# Mutations in an antibody Fv designed against YciF

Target, protein YciF from Verrucomicrobiota (possibly a single domain; its residues carry no prefix): MKLDTLQKLYTEELRDLYNAENQLLKALPKMAKAASSEELKNAFEKHLEQTKGHVERLEQVFEELGETRRVRHAVL

Starting Fv (heavy chain H: and light chain L:, each numbered sequentially): VH: EVQLQQSGADLVKPGASVKLSCTASGFTSTNNYIHWVKQRPEQGLEWIGRIRLDSGITKYDPKFQGKATITTDTSSNTAYLQLSSLTSEDTAVYYCASRPESMIGSLSYWGQGTSVTVSS VL: DIQMTQSPASLSASVGETVTITCRASGNEELLVAWYQQKQGKSPQLLVYSASSLADGVPSRFSGSGSGTQYSLKINSLQPEDFGSYYCQHHYMGRMTFGGGTKLEIK

Computed backbone of the complex, before any changes:
Amino acid sequence: MKLDTLQKLYTEELRDLYNAENQLLKALPKMAKAASSEELKNAFEKHLEQTKGHVERLEQVFEELGETRRVRHAVL
Amino acid sequence: EVQLQQSGADLVKPGASVKLSCTASGFTSTNNYIHWVKQRPEQGLEWIGRIRLDSGITKYDPKFQGKATITTDTSSNTAYLQLSSLTSEDTAVYYCASRPESMIGSLSYWGQGTSVTVSS
Amino acid sequence: DIQMTQSPASLSASVGETVTITCRASGNEELLVAWYQQKQGKSPQLLVYSASSLADGVPSRFSGSGSGTQYSLKINSLQPEDFGSYYCQHHYMGRMTFGGGTKLEIK
């Protein structure tokens, strides 16, 4: 398998994960507001903070993938 | 509280370059970005690009590649926007903006704007 | 590249009315959407982030909604201080795009 093909497949999987995390960023505040108990509300709020971290890390991975390609291109 | 202080207004001639600054204070987190936004007189907002202050990694709207260069001085929490080969289309107010608390895709803090006028 | 179509471009309404501004994105990406208010001669101010979360200090008469490709900002019981321009803005993978804006005028 060519390196470019593997990187394209990997990037598509990361993009799918990013889309799912963005759906959660929009849904979790609504779930927390609608929660019937303080325990459930706290669980949704904790999940929201974890989701923010996931999105941040995913964007950093995309930045690193683009930076790696840029550096490789410049050296070659 | 986060504050963004921008450099003063500039009057420049066509073909010249200009470099605008934006100094941030009050950040309490890491991974801070400065975004640049253009607004022509009586026009809407246009995103130019962003820079991550700790790494200098940038991202641009394709329309501004070749026109705009965003840099940073991490020792002073300052971002710069350089505009080259100025034309009348570059006459605008330029804002810097940031979101220091989380990556939620929005801009909660804005500088006061810097007016750039390109006149022949 | 994702295009944002904001409508209407201008809107005239009376104090006390309810207005809705819409923003439509091209493509299938799951966007983060924000809404901003800008008064004449001032910097933009964030109203809504993540489609429906109100920014601190924003009156509850403002609300955002939407998912996928269509998003809305609703202003209930319009007040004189709500006069100005409104912009939607999407974020996807570090890139942002603003809608064309809506100028809200009081009748």

All structures and effects on binding described here were computed rather than measured, and may be mistaken.

1. L:Leu31His altered a CDR-L1 residue whose backbone was hydrogen-bonded to Lys26 of the target. The mutation was predicted to be neutral, and the starting design remained the reference. Histidine kept the bond, as might be expected of a main-chain contact, while H:Glu101 came close to the like-charged Glu56.

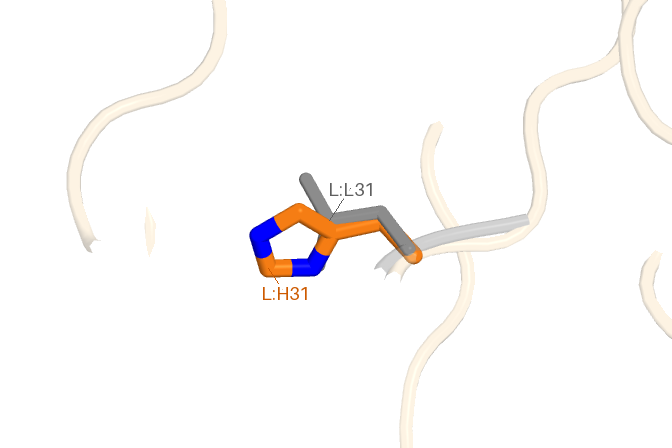
The L:Leu31His site, with the old side chain gray and the new one orange; target residues, blue in these close-ups, are too distant to appear here. Each close-up shows one of several predicted models, with close polar atoms joined by dashes; only those that persist from model to model count as bonds in the text.

2. H:Tyr33Arg replaced a CDR-H1 tyrosine that formed a hydrogen bond with Glu63. Predicted affinity rose, and this mutant became the reference. The arginine made salt bridges with Glu56 and Glu63, and H:Arg50 and H:Arg52 settled against Glu63, although H:Glu101 again approached Glu56. A cation suits this acidic surface, but the gain could also have come from removing the aromatic ring.

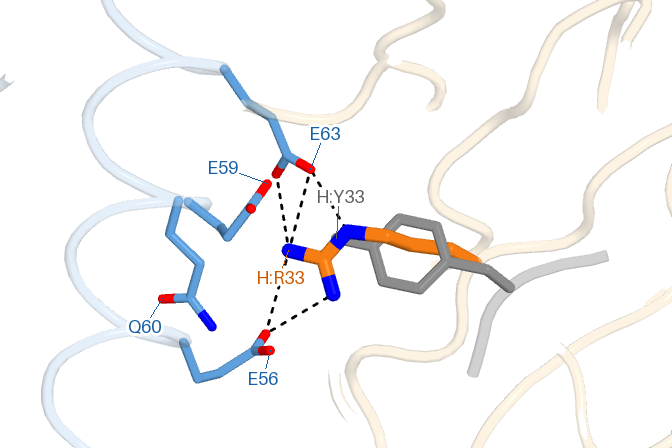
H:Tyr33Arg with target residues Glu56, Glu59, Gln60 and Glu63.

3. In CDR-H2, H:Arg52 lay against Gln60 and Glu63 and formed a salt bridge with the latter. H:Arg52Phe came out behind in the prediction and was discarded. The ring only grazed Gln60, and H:Arg33 also lost its bridge to Glu63. H:Lys59 picked up that glutamate, but apparently could not make up for an uncharged ring among the carboxylates.

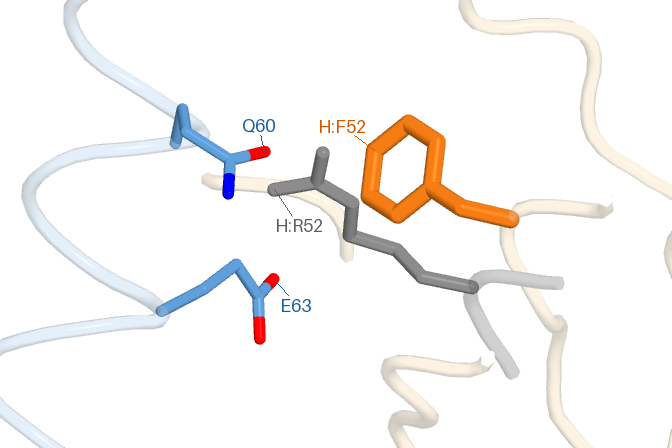
H:Arg52Phe with target residues Gln60 and Glu63.

4. L:Leu32Phe changed a CDR-L1 side chain that rested on Asn22 and Leu25. The predicted effect was negative, so leucine stayed. The mutant could not be placed on the target with confidence, leaving its contacts unknown. One possibility is that the larger, rigid ring did not fit the space that leucine had occupied.

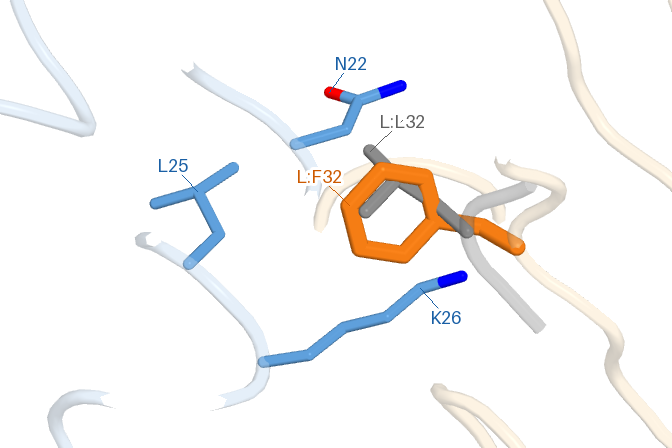
L:Leu32Phe with target residues Asn22, Leu25 and Lys26.

5. L:Ser52Asp put a negative charge in CDR-L2, where serine had only brushed Lys26 and Lys30. It was predicted to be deleterious and was dropped. Aspartate formed a salt bridge with Lys30, and H:Arg99 formed one with Glu59, but L:Ala51 left Lys26, H:Arg52 loosened against Glu63, and H:Glu101 drew away from Glu56. Exposed ion pairs often barely repay the cost of shedding water, so these may not have offset the lost packing.

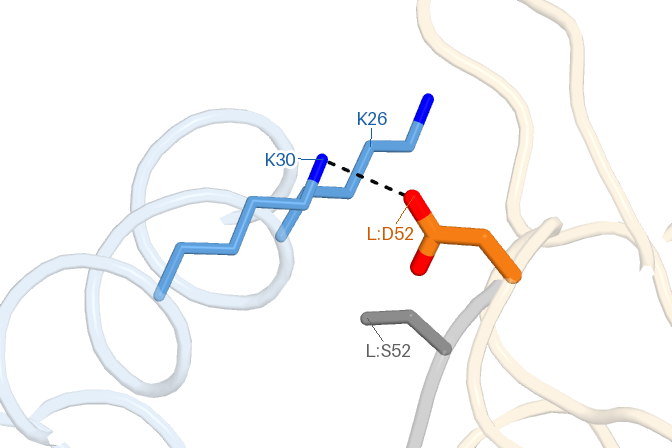
L:Ser52Asp with target residues Lys26 and Lys30.

6. H:Arg50Trp exchanged a CDR-H2 arginine that both leaned on Glu63 and paired with its charge. Predicted affinity fell, and the reference was unchanged. Tryptophan still touched Glu63, without the salt bridge, while H:Arg52 and H:Ile57 lost their packing there. H:Arg33 switched from Glu56 to Glu59, which H:Arg99 also engaged. These shifts suggested that the bulky indole had disturbed its neighbors.

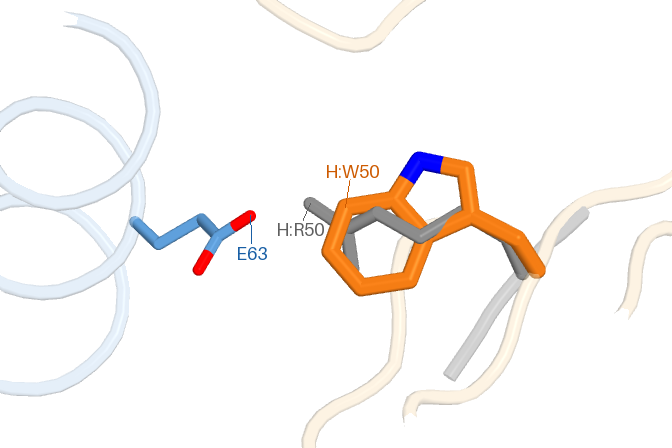
H:Arg50Trp with target residue Glu63.

7. L:Met93, in CDR-L3, contacted Arg15, Tyr18 and Phe62, and its backbone was hydrogen-bonded to Tyr18. L:Met93Leu came out ahead in the prediction and was carried forward. Leucine kept the bond and both aromatic contacts but no longer reached Arg15. Glu59 lost a hydrogen bond to the L:Gly94 backbone and gained a salt bridge with H:Arg99. A branched, less flexible side chain may have fitted the aromatic patch at a lower entropic cost.

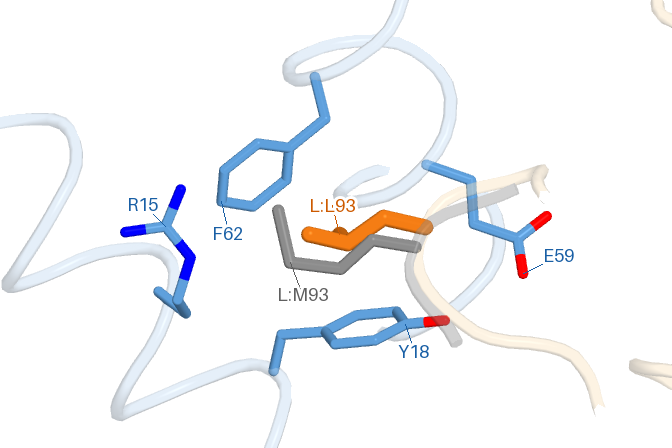
L:Met93Leu with target residues Arg15, Tyr18, Glu59 and Phe62.

8. H:Arg50Leu returned to the CDR-H2 arginine that rested on Glu63 and bridged to it. Predicted affinity held level, and arginine was retained. Leucine made no lasting contact with the target. The salt bridge thus seemed dispensable, pointing to size rather than lost charge as the trouble with tryptophan.

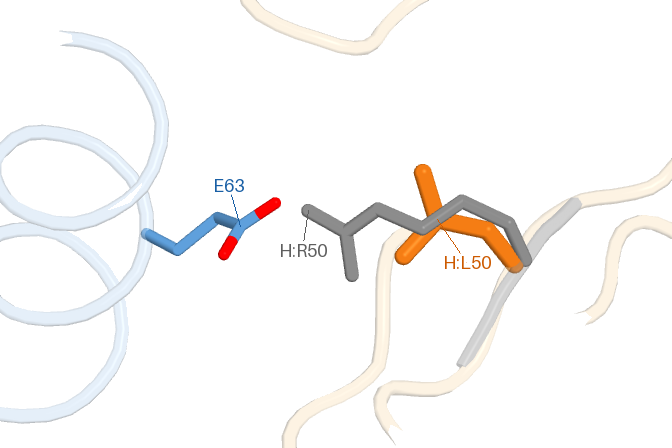
H:Arg50Leu with target residue Glu63.

9. H:Asn31Ser shortened a CDR-H1 side chain that was hydrogen-bonded to Glu56. The prediction showed no clear difference, and the reference stood. Serine only skimmed Glu56 and Gln60, so the original bond was probably worth little more than the bonds to water that could replace it.

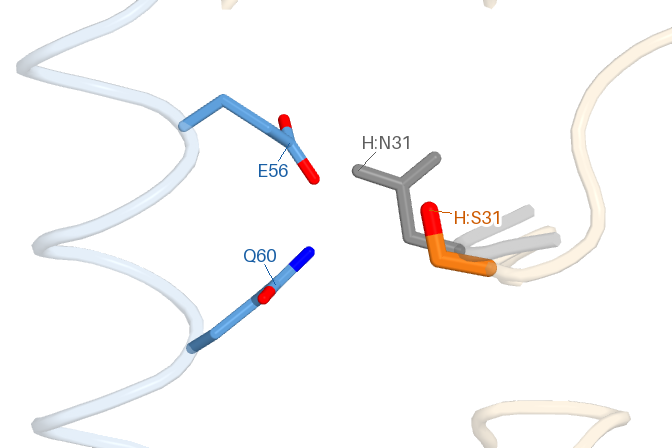
H:Asn31Ser with target residues Glu56 and Gln60.

10. L:Ser50Leu replaced a CDR-L2 serine in marginal contact with Leu25 and Lys26. The mutation was predicted to be beneficial and joined the reference. The new side chain nestled against Leu25, although H:Ile57 lost contact with Glu63 and H:Ile104 with Lys52. Burial of nonpolar surface that serine had been too small to cover was the likely source of the gain.

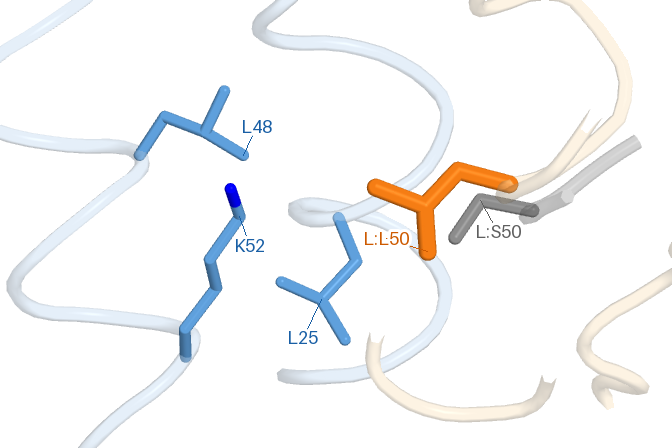
L:Ser50Leu with target residues Leu25, Leu48 and Lys52.

11. L:Leu31Gly removed the side chain from the CDR-L1 residue whose backbone bonded to Lys26. The predicted effect was positive, giving a new reference. The backbone bond survived, H:Ile104 moved onto Leu25, and H:Ile57 regained Glu63. Lys26 lost its salt bridge with L:Glu30, its contact with L:Ala51 and its hydrogen bond with the framework residue L:Tyr71. Since histidine had made no difference here, glycine may have helped by freeing the loop and letting the Fv settle differently.

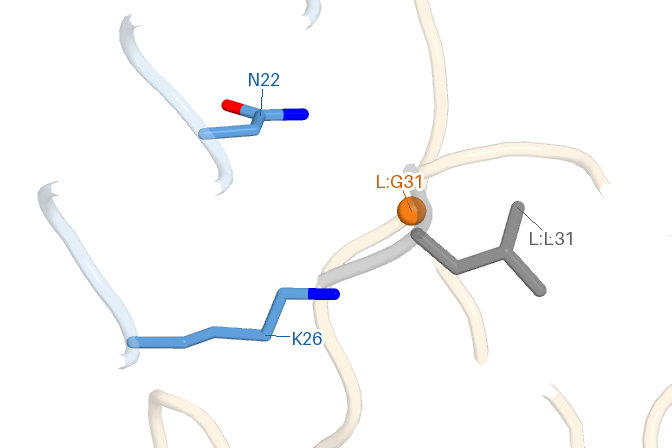
L:Leu31Gly with target residues Asn22 and Lys26.

12. L:Glu29Asp trimmed a CDR-L1 residue that had no persistent contact with the target. It was predicted to be neutral and was not adopted. Aspartate carried the same charge and likewise stayed clear of the interface.

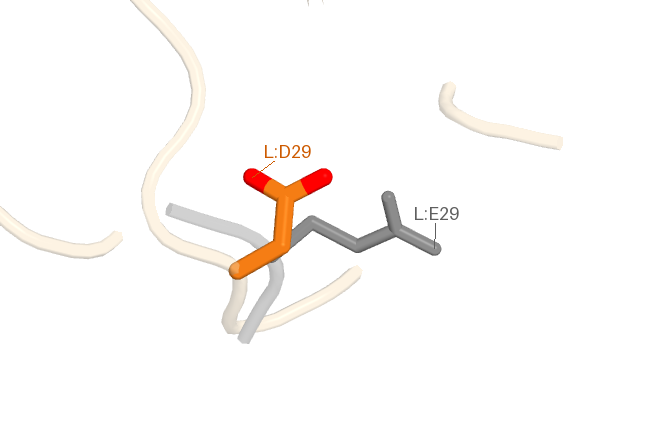
The L:Glu29Asp site, with no target residue near enough to be drawn.

13. H:Ile57Leu altered the branching of a CDR-H2 side chain lying against Glu63 and Glu67. The mutant came out level in the prediction, so isoleucine remained. Leucine kept those contacts and also reached Glu64. Extra nonpolar contact with a charged surface presumably offered little.

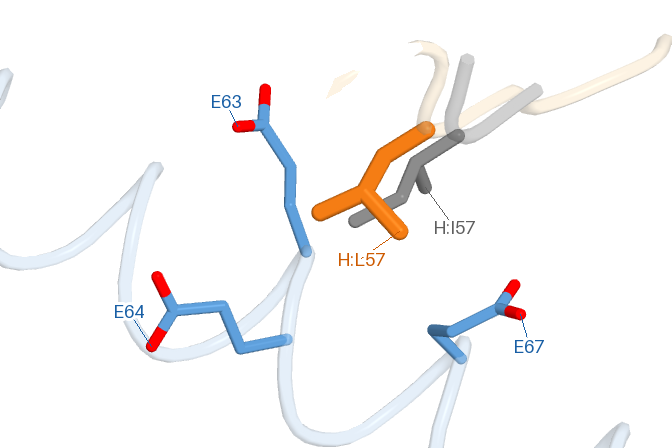
H:Ile57Leu with target residues Glu63, Glu64 and Glu67.

14. H:Arg33Asn substituted an amide for the CDR-H1 arginine that bridged to Glu56 and Glu63. Predicted affinity was essentially unchanged, and arginine stayed. Asparagine had no stable target contact, and H:Arg50 and H:Arg52 eased away from Glu63, but L:Glu30, L:Ala51 and L:Tyr71 recovered their contacts with Lys26. Either these compensated, or the earlier gain at this position had owed more to losing tyrosine than to adding charge.

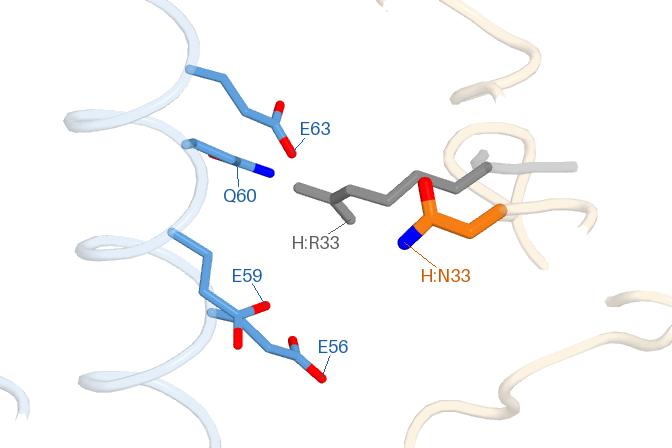
H:Arg33Asn with target residues Glu56, Glu59, Gln60 and Glu63.

15. H:Ile57Lys introduced a positive charge where isoleucine touched Glu63 and Glu67. The predicted effect was negligible, and the mutation was set aside. Lysine merely grazed Glu63, Glu64 and Glu67, forming no salt bridge. Glu63 lost its bridge with H:Arg33 and its packing with H:Arg50, while the same light-chain contacts with Lys26 returned. Nearby acids were evidently not enough to anchor a flexible cation.

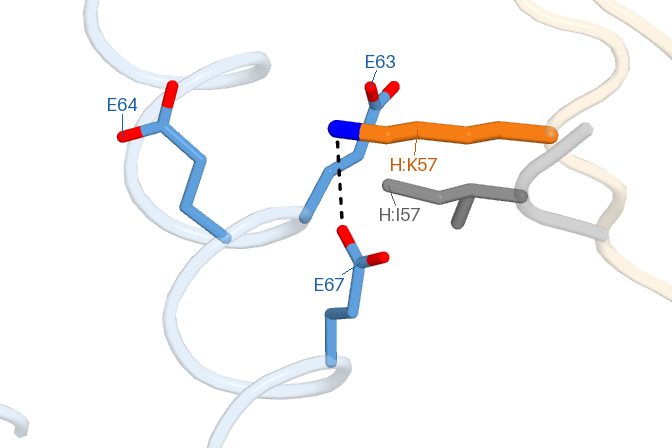
H:Ile57Lys with target residues Glu63, Glu64 and Glu67.

16. L:Leu93Val shortened the CDR-L3 residue that lay against Tyr18 and Phe62 and bonded to Tyr18 through its backbone. This mutant came out neither ahead nor behind in the prediction, and leucine was kept. Valine preserved all these interactions. The light-chain contacts with Lys26 reappeared, and H:Ile104 left Leu25. The aromatic patch seemed to accept either branched aliphatic residue.

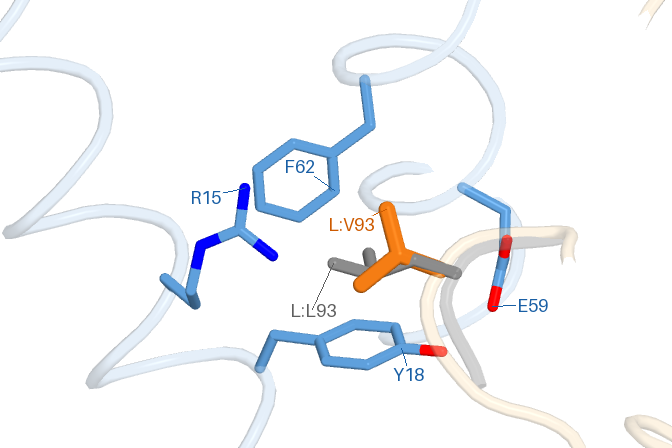
L:Leu93Val with target residues Arg15, Tyr18, Glu59 and Phe62.

17. H:Arg50Thr placed a small polar residue at the CDR-H2 position that touched Glu63 and formed a salt bridge with it. The change was predicted to be neutral and was not retained. Threonine made no consistent target contact, and H:Arg52 lost its packing against Glu63. As with leucine, the position appeared to tolerate loss of charge when the replacement was compact.

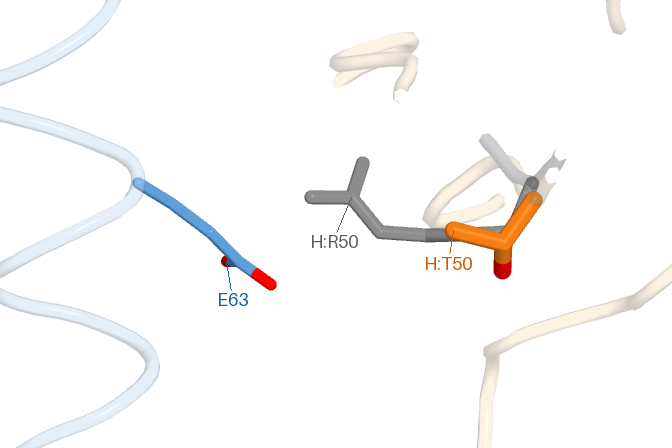
H:Arg50Thr with target residue Glu63.

The best design overall was mutant 11, which combined H:Tyr33Arg, L:Met93Leu, L:Ser50Leu and L:Leu31Gly. It came out far ahead of the starting Fv in the prediction, with an interface modelled at moderate confidence.

Final sequence: VH: EVQLQQSGADLVKPGASVKLSCTASGFTSTNNRIHWVKQRPEQGLEWIGRIRLDSGITKYDPKFQGKATITTDTSSNTAYLQLSSLTSEDTAVYYCASRPESMIGSLSYWGQGTSVTVSS VL: DIQMTQSPASLSASVGETVTITCRASGNEEGLVAWYQQKQGKSPQLLVYLASSLADGVPSRFSGSGSGTQYSLKINSLQPEDFGSYYCQHHYLGRMTFGGGTKLEIK

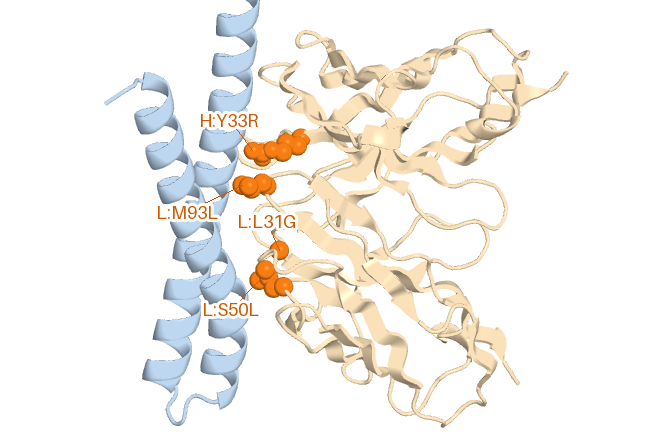
The final complex, with the target pale blue, the Fv pale orange and the side chains that differ from the start as orange spheres.

On this helical face of YciF, the predictions favored aliphatic side chains over the nonpolar patches. Leu25 was covered by L:Leu32, L:Leu50 and H:Ile104, while Tyr18 and Phe62 took leucine or valine at L:93. Glycine was preferred at L:31, which held Lys26 through its backbone. L:Glu30 and L:Tyr92 supplied hydrogen bonds around Asn19, Asn22 and Gln23, though neither was varied.

Across the acidic stretch of Glu56, Glu59 and Glu63, the predictions favored keeping arginine at H:52, supported by the untested H:Arg99. Charge was optional nearby: asparagine matched arginine at H:33, as did leucine and threonine at H:50, and lysine added nothing at H:57. The changes to avoid were aromatic rings at H:33, H:50, H:52 and L:32, and aspartate at L:52. A new salt bridge was not in itself enough to raise predicted affinity.